Interviewer: Which residue stands out at this site on the target, a thioesterase from Betaproteobacteria?

Designer: An aspartate, a negative charge midway along the strand that the binder pairs with. Every structure and binding outcome here is computed, not measured.

Interviewer: The target sequence is: MARLTLPEIDNPVFDCRLDIRISDINYGGHMGNDAALRFAHEVRLRFLQSIDCTEMDVYGAGIIMSDAAVIYRNEAFHGDTLAFSLGITDFSRCGCDFIYQARRLSDNAAILHIKTGIVFFDYQQRKATAVPAAFAAQFRLKQEGVAT

The starting binder, an 88-residue minibinder, is: GADFDSDGYDAMIQLPYPDDPFDGGRIRVFYRRRTGEFAVRLTRDPSSAASHLTPDEARARLRSLASEEMLESADRLFDLLVRSIRES

A model of the two together, with the target as the first chain:
């Protein structure tokens, strides 16, 4: 029973590949702790771009990251390519969770499982705002599985 | 101490500190499965780092640093980790 777990991605909304660069490597020769959230940020930006959005404008509202959790499944090294999948779940009035899973392309080893809490945000008023209806309509039902 | 590389840790949770989206400061809690130990660090104050913590000590440290608004999130994330790593 006692395994480190985060929500699984049932219905990915986005996939991409990221190469591990030498700047991602710590002194011990493998991917460092901070690299995981930098990869998650890049995946998030590419996803937003794929739907003609930015972090400052997702259907009329900005987003910020609130909390995060990272599970380091296996070490990764310079020259590895990570295949990321992104899912969106756990909608609330002002936010949702982005879930990221990365596997090494060469051997399909699980490398990272990441959750970032996303809060929709009015940058001018500097406060949380509701999830835009269009965003929820597009991604909430897709991630919650079967409608009747 | 200062050896928070991924080779030494199996999981991390992170919360904002202070609770200001523009500040960039973070509270990070690291877990090492091999030893069952936790470490807690503020990214803006490395001298506050604590290592080799028990689960109870790590939770207490996290709660003392988190804003009141973030305590429920902190406990929820920490409970997920502890429950997931307990017993196999």
């Amino acid at each position: 029973m006692a395994r480190l777990t985060l929500p699984e991605i049932d219905n990915p909304v986005f996939d991409c590949r990221l190469d591990i660069r030498i700047s991602d490597i710590n002194y011990g020769g493998h991917m460092g702790n901070d690299a995981a959230l930098r990869f998650a940020h890049e995946v998030r930006l590419r996803f937003l771009q794929s739907i003609d959005c930015t972090e400052m404008d997702v259907y009329g509202a900005g987003i910020i990251m609130s909390d995060a959790a990272v599970i380091y499944r296996n070490e990764a090294f310079h020259g590895d390519t990570l295949a990321f999948s992104l899912g969106i779940t756990d909608f609330s009035r002002c936010g949702c969770d982005f879930i990221y899973q990365a596997r090494r392309l060469s051997d399909n080893a699980a490398i990272l499982h990441i959750k970032t809490g996303i809060v929709f945000f009015d940058y001018q008023q500097r406060k949380a705002t509701a999830v835009p209806a269009a965003f929820a309509a597009q991604f909430r039902l897709k991630q919650e599985g079967v409608a009747t | 101490g200062a050896d928070f590389d991924s080779d030494g840790y199996d999981a991390m949770i992170q919360l904002p500190y202070p609770d200001d989206p523009f500040d960039g400061g973070r509270i990070r809690v690291f877990y090492r499965r091999r030893t069952g130990e936790f470490a807690v660090r503020l990214t803006r104050d490395p001298s506050s780092a604590a290592s080799h913590l028990t689960p109870d000590e790590a939770r207490a440290r996290l709660r003392s640093l988190a804003s009141e608004e973030m305590l429920e999130s902190a406990d929820r994330l920490f409970d997920l980790l502890v429950r997931s790593i307990r017993e196999s």

How do they meet?

Designer: The binder's first strand makes backbone hydrogen bonds to target A68, V70 and Y72, and binder L77 rests on that aspartate, D67. Each variant adds binder mutations to the reference, the best design so far.

Interviewer: Is the P21F, R26L variant a weaker or stronger partner?

Designer: Weaker, by prediction. In a binder loop, P21 sits against target I64 and F121, whereas phenylalanine finds no steady contact. R26L gives up a faint touch on target M65, and binder D20 loses its salt bridge to target R126. Proline's compact ring may fit this patch better.

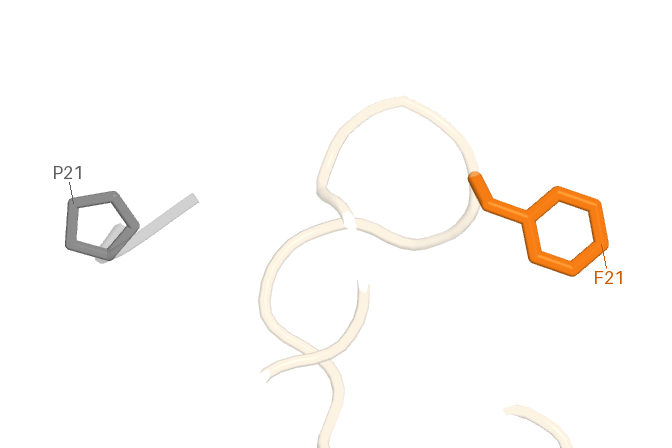
P21F, with the old binder overlaid on the new pose: old side chain gray, new orange, and no target residue (blue in close-ups) near enough to draw. Throughout, dashed lines are the polar contacts of just the one model drawn; the text follows the consensus of the predictions, so the two can differ.

Interviewer: Should I worry about P16K with L77Q?

Designer: Yes, binding is predicted to worsen. K16 gains a backbone hydrogen bond to target S66, and Q77, in the second helix, keeps touching target D67 while bonding to target K115. But binder P21 leaves target I64, so the polar gains may not repay the lost packing.

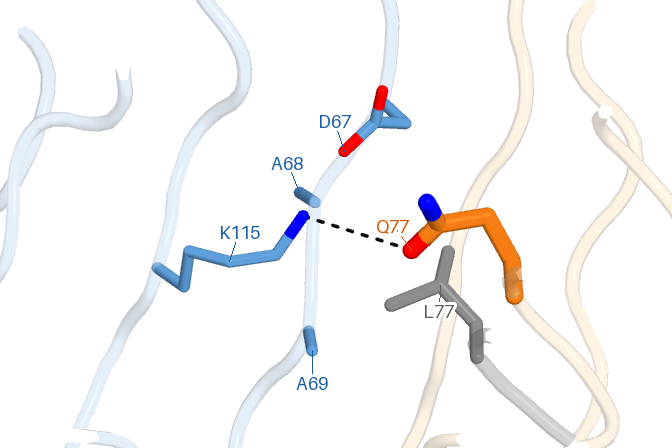
L77Q with target D67, A68, A69 and K115.

Interviewer: Say we introduce S6A and E87F. Gain, loss or no real change?

Designer: A large predicted loss. Loop residue 6 loses its hydrogen bond to the backbone-level contact it had with target N33, and F87 holds nothing steadily, where glutamate grazed target M1. The pose shifts, loosening the binder's P21 and F22 loop. Either mutation could be responsible.

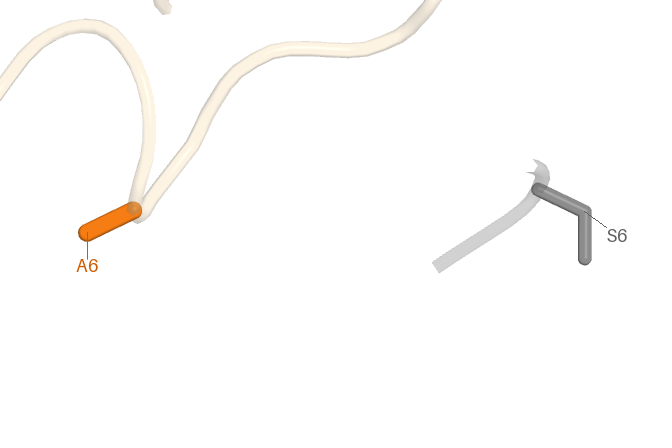
S6A, with the old binder overlaid on the new pose and no target residue near enough to draw.

Interviewer: How would you describe the impact of Q14I with L15F?

Designer: Negative, the model suggests. On the first strand, I14 keeps the backbone bond to target A68 and adds packing on target L37, while F15 only brushes target S66. Binder P21 slips off target I64, but the contacts offer no clear cause.

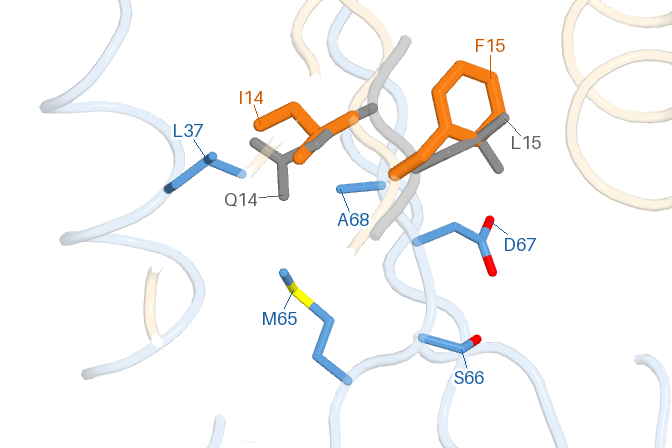
Q14I and L15F with target L37 and M65 through A68.

Interviewer: Do L15K and R28A make a better or worse binder?

Designer: A much worse one, computationally. K15 gains a hydrogen bond to the backbone of target S66, but R28A removes the second strand's salt bridge to target D34. Leaving that acid unpartnered is a plausible cost, though the mutations aren't separated.

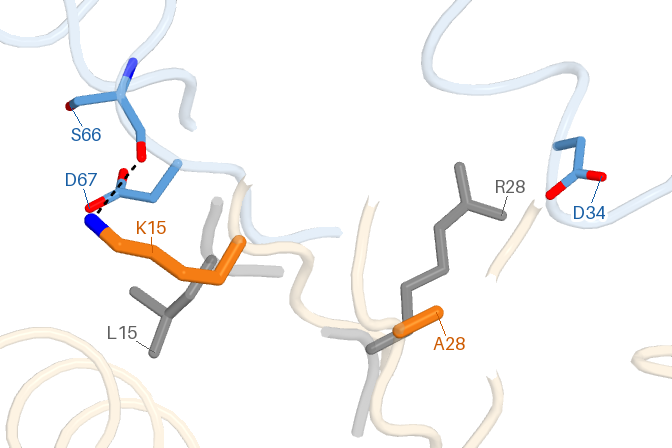
L15K and R28A with target D34, S66 and D67.

Interviewer: Is D5S with Q14F weaker or stronger?

Designer: Far weaker, as modelled. In the reference, loop residue D5 touches target N26 and Q14 pairs with target A68. The variant has no reliable pose, so its contacts can't tell us why.

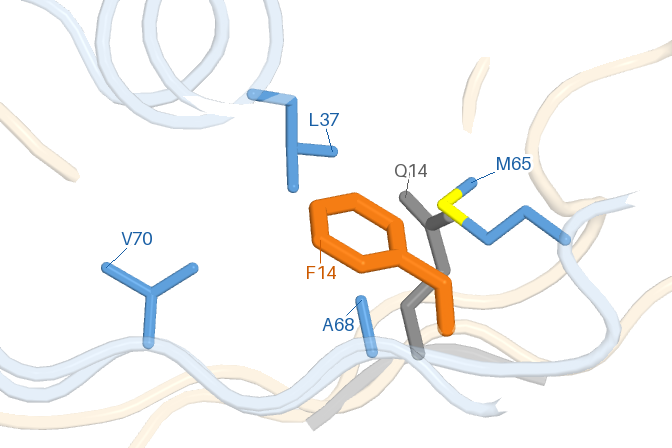
Q14F with target L37, M65, A68 and V70.

Interviewer: Could F22N with R26I hurt binding?

Designer: Yes, it is expected to. Binder F22 lies against target F121, Y123 and R126, and asparagine keeps none of those contacts. I26 also loses the slight touch on target M65. A small polar side chain probably suits that aromatic patch poorly.

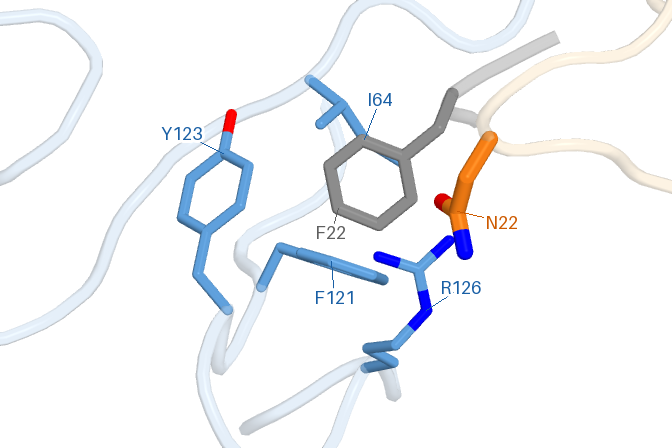
F22N with target I64, F121, Y123 and R126.

Interviewer: Suppose we make F22I and E87Y. Gain, loss or neither?

Designer: No real change is predicted, so the reference stays. I22 still packs on target F121 and Y123, though not R126, and Y87 has no stable partner. Position 22 seems able to manage without an aromatic ring.

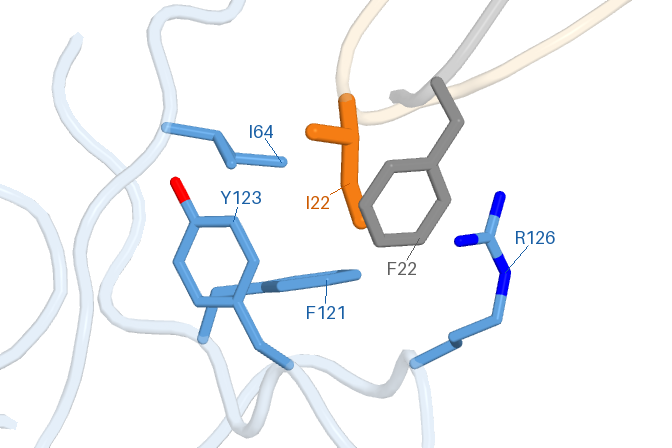
F22I with target I64, F121, Y123 and R126.

Interviewer: What is the impact of S6P with S88W?

Designer: Positive in the predictions, and this becomes the reference. W88, at the binder's end, packs on target I71, where serine touched target A2. Covering that hydrophobic side chain may help, though credit could lie with either mutation. P6 only grazes target N33, and the bridge from binder D20 to target R126 goes, so neither that bridge nor serine's hydrogen bond looks essential.

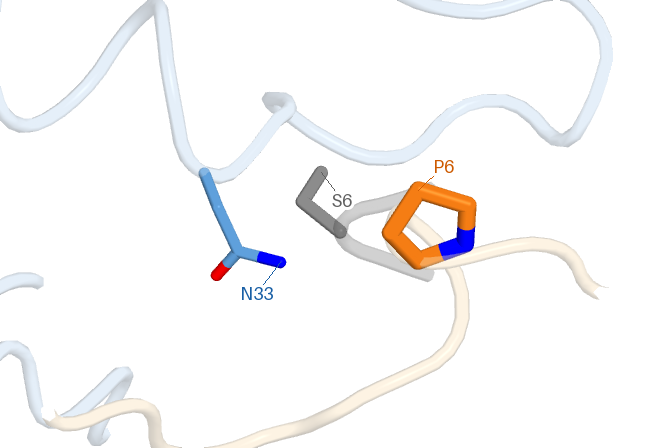
S6P with target N33, the old binder overlaid on the new pose.

Interviewer: Better or worse with M12R and R83Y?

Designer: Worse, by calculation. R12 keeps the backbone pairing with target V70 but loses methionine's packing on target L37, while helix residue Y83 settles against target L4. Binder R28 also loses its bridge to target D34. A charge at 12 may suit these nonpolar neighbours badly.

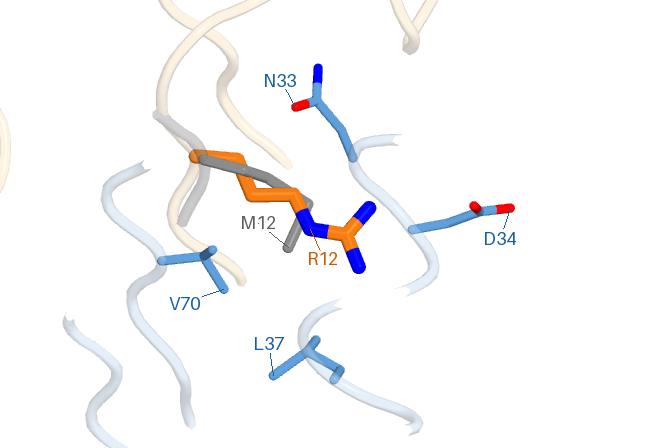
M12R with target N33, D34, L37 and V70.

Interviewer: Is the F22M, L77Y variant weaker or stronger?

Designer: Weaker, the prediction says. Y77 adds a hydrogen bond to target D67, but M22 lets go of target F121 and Y123. The pose shifts, and binder L80 and W88 lose their packing. Being hydrophobic apparently doesn't guarantee a fit at 22.

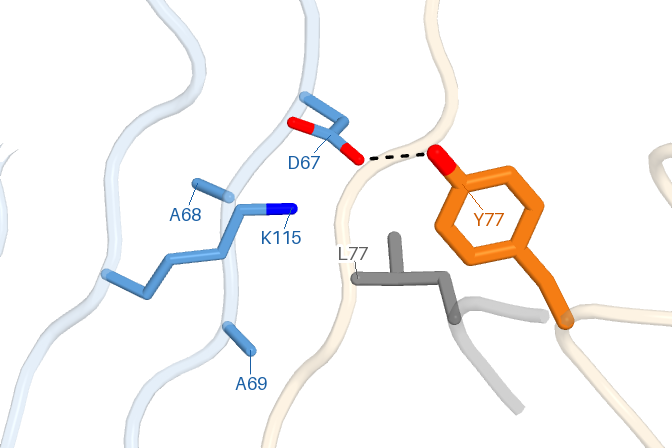
L77Y with target D67, A68, A69 and K115.

Interviewer: Should F22L with L77R concern me?

Designer: Yes, modelled binding declines. L22 retains target F121 and Y123 and reaches R126, while R77 forms a salt bridge with target D67. Yet the pose moves, and binder F30 and L80 come off target N33 and T5. The new charge pair may come at the expense of overall fit.

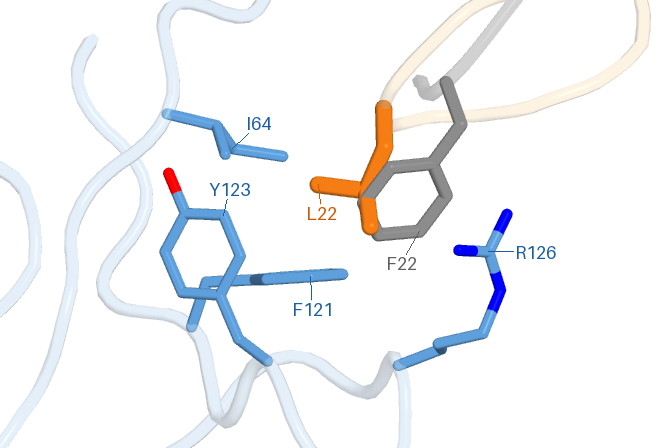
F22L with target I64, F121, Y123 and R126.

Interviewer: Say we add P18I and E87A. Gain, loss or no change?

Designer: A predicted gain, so both carry forward into the reference. Loop position 18 has no steady target contact before or after, and helix position 87 merely skims target T5 either way. The contacts don't explain the improvement.

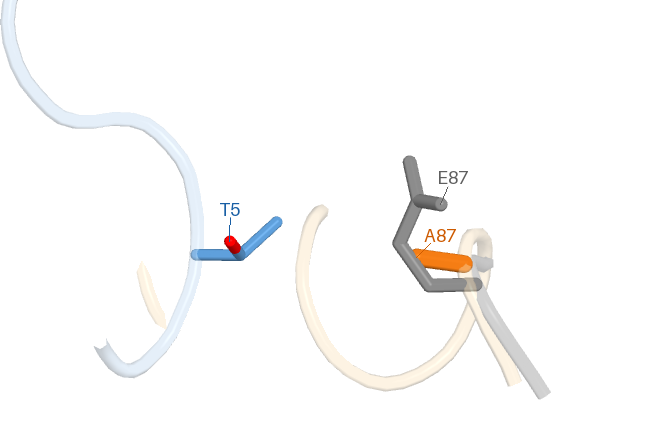
E87A with target T5.

Interviewer: How would you describe L15I with S84A?

Designer: Negative, as computed. Position 15 only brushes target S66 and D67 with either side chain. Binder S84 hydrogen bonds to the backbone of target L6, which alanine's side chain cannot do, and neighbours L80 and R83 lose packing on target T5 and L4. The hydroxyl may hold this helix in place.

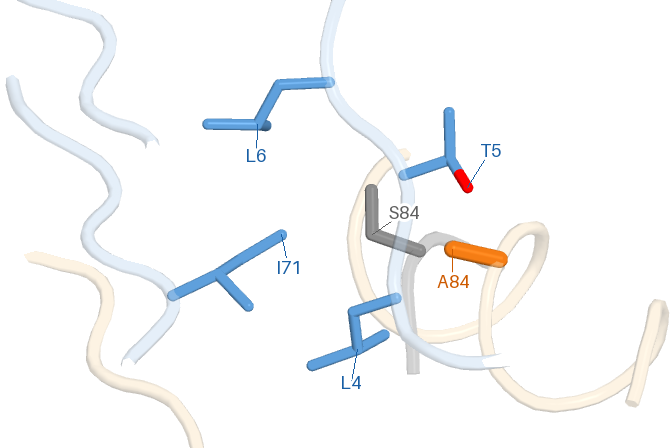
S84A with target L4, T5, L6 and I71.

Interviewer: Do P16N and S84A make it better or worse?

Designer: Worse, according to the model. N16 gains hydrogen bonds to the backbone of target M65 and S66, and A84 packs on target I71. But the bond to target L6 is gone again, and binder L80 again leaves target T5, which casts suspicion on S84A.

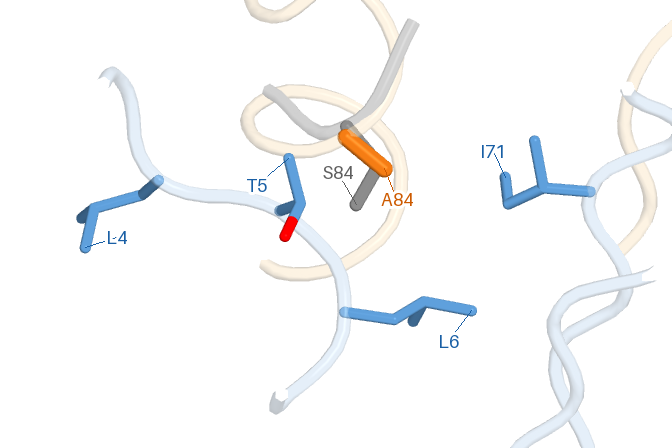
S84A with target L4, T5, L6 and I71.

Interviewer: Is L77E with S84A weaker or stronger?

Designer: Much weaker, in the prediction. E77 forms a salt bridge with target K115 but sits close to target D67, another negative charge, and A84 again lacks the bond to target L6. Repulsion could explain why this falls further than the other S84A variants.

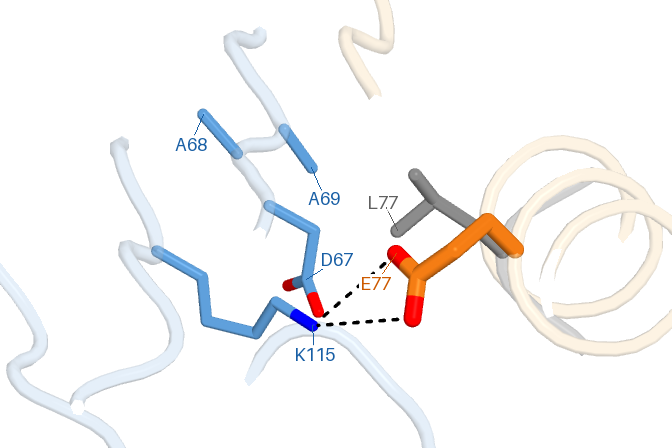
L77E with target D67, A68, A69 and K115.

Interviewer: Which design is best overall?

Designer: The one carrying S6P, P18I, E87A and S88W, with a confidently modelled interface and better predicted binding than the start: GADFDPDGYDAMIQLPYIDDPFDGGRIRVFYRRRTGEFAVRLTRDPSSAASHLTPDEARARLRSLASEEMLESADRLFDLLVRSIRAW

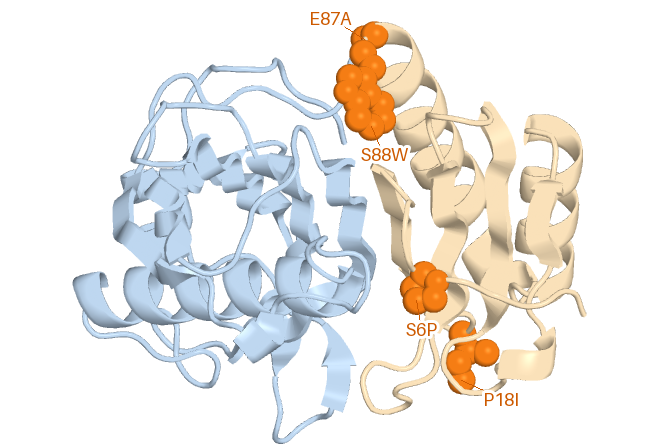
The final complex, with the target pale blue, the binder pale orange and the mutated side chains as orange spheres.

Interviewer: What does this target want from a binder?

Designer: With the caution that mutations came in pairs, the predictions favor backbone pairing from binder positions 10, 12 and 14 to target Y72, V70 and A68, flanked by nonpolar packing. That means methionine at 12 against target L37, proline at 21 and phenylalanine or isoleucine at 22 on the patch around target F121, and tryptophan at 88 on target I71. They also favor keeping two polar links, binder R28 to target D34 and binder S84 to the target L6 backbone, along with leucine at 77. They argue against a charge at 12, asparagine at 22, trading packing for extra polar bonds and, especially, an acid beside target D67.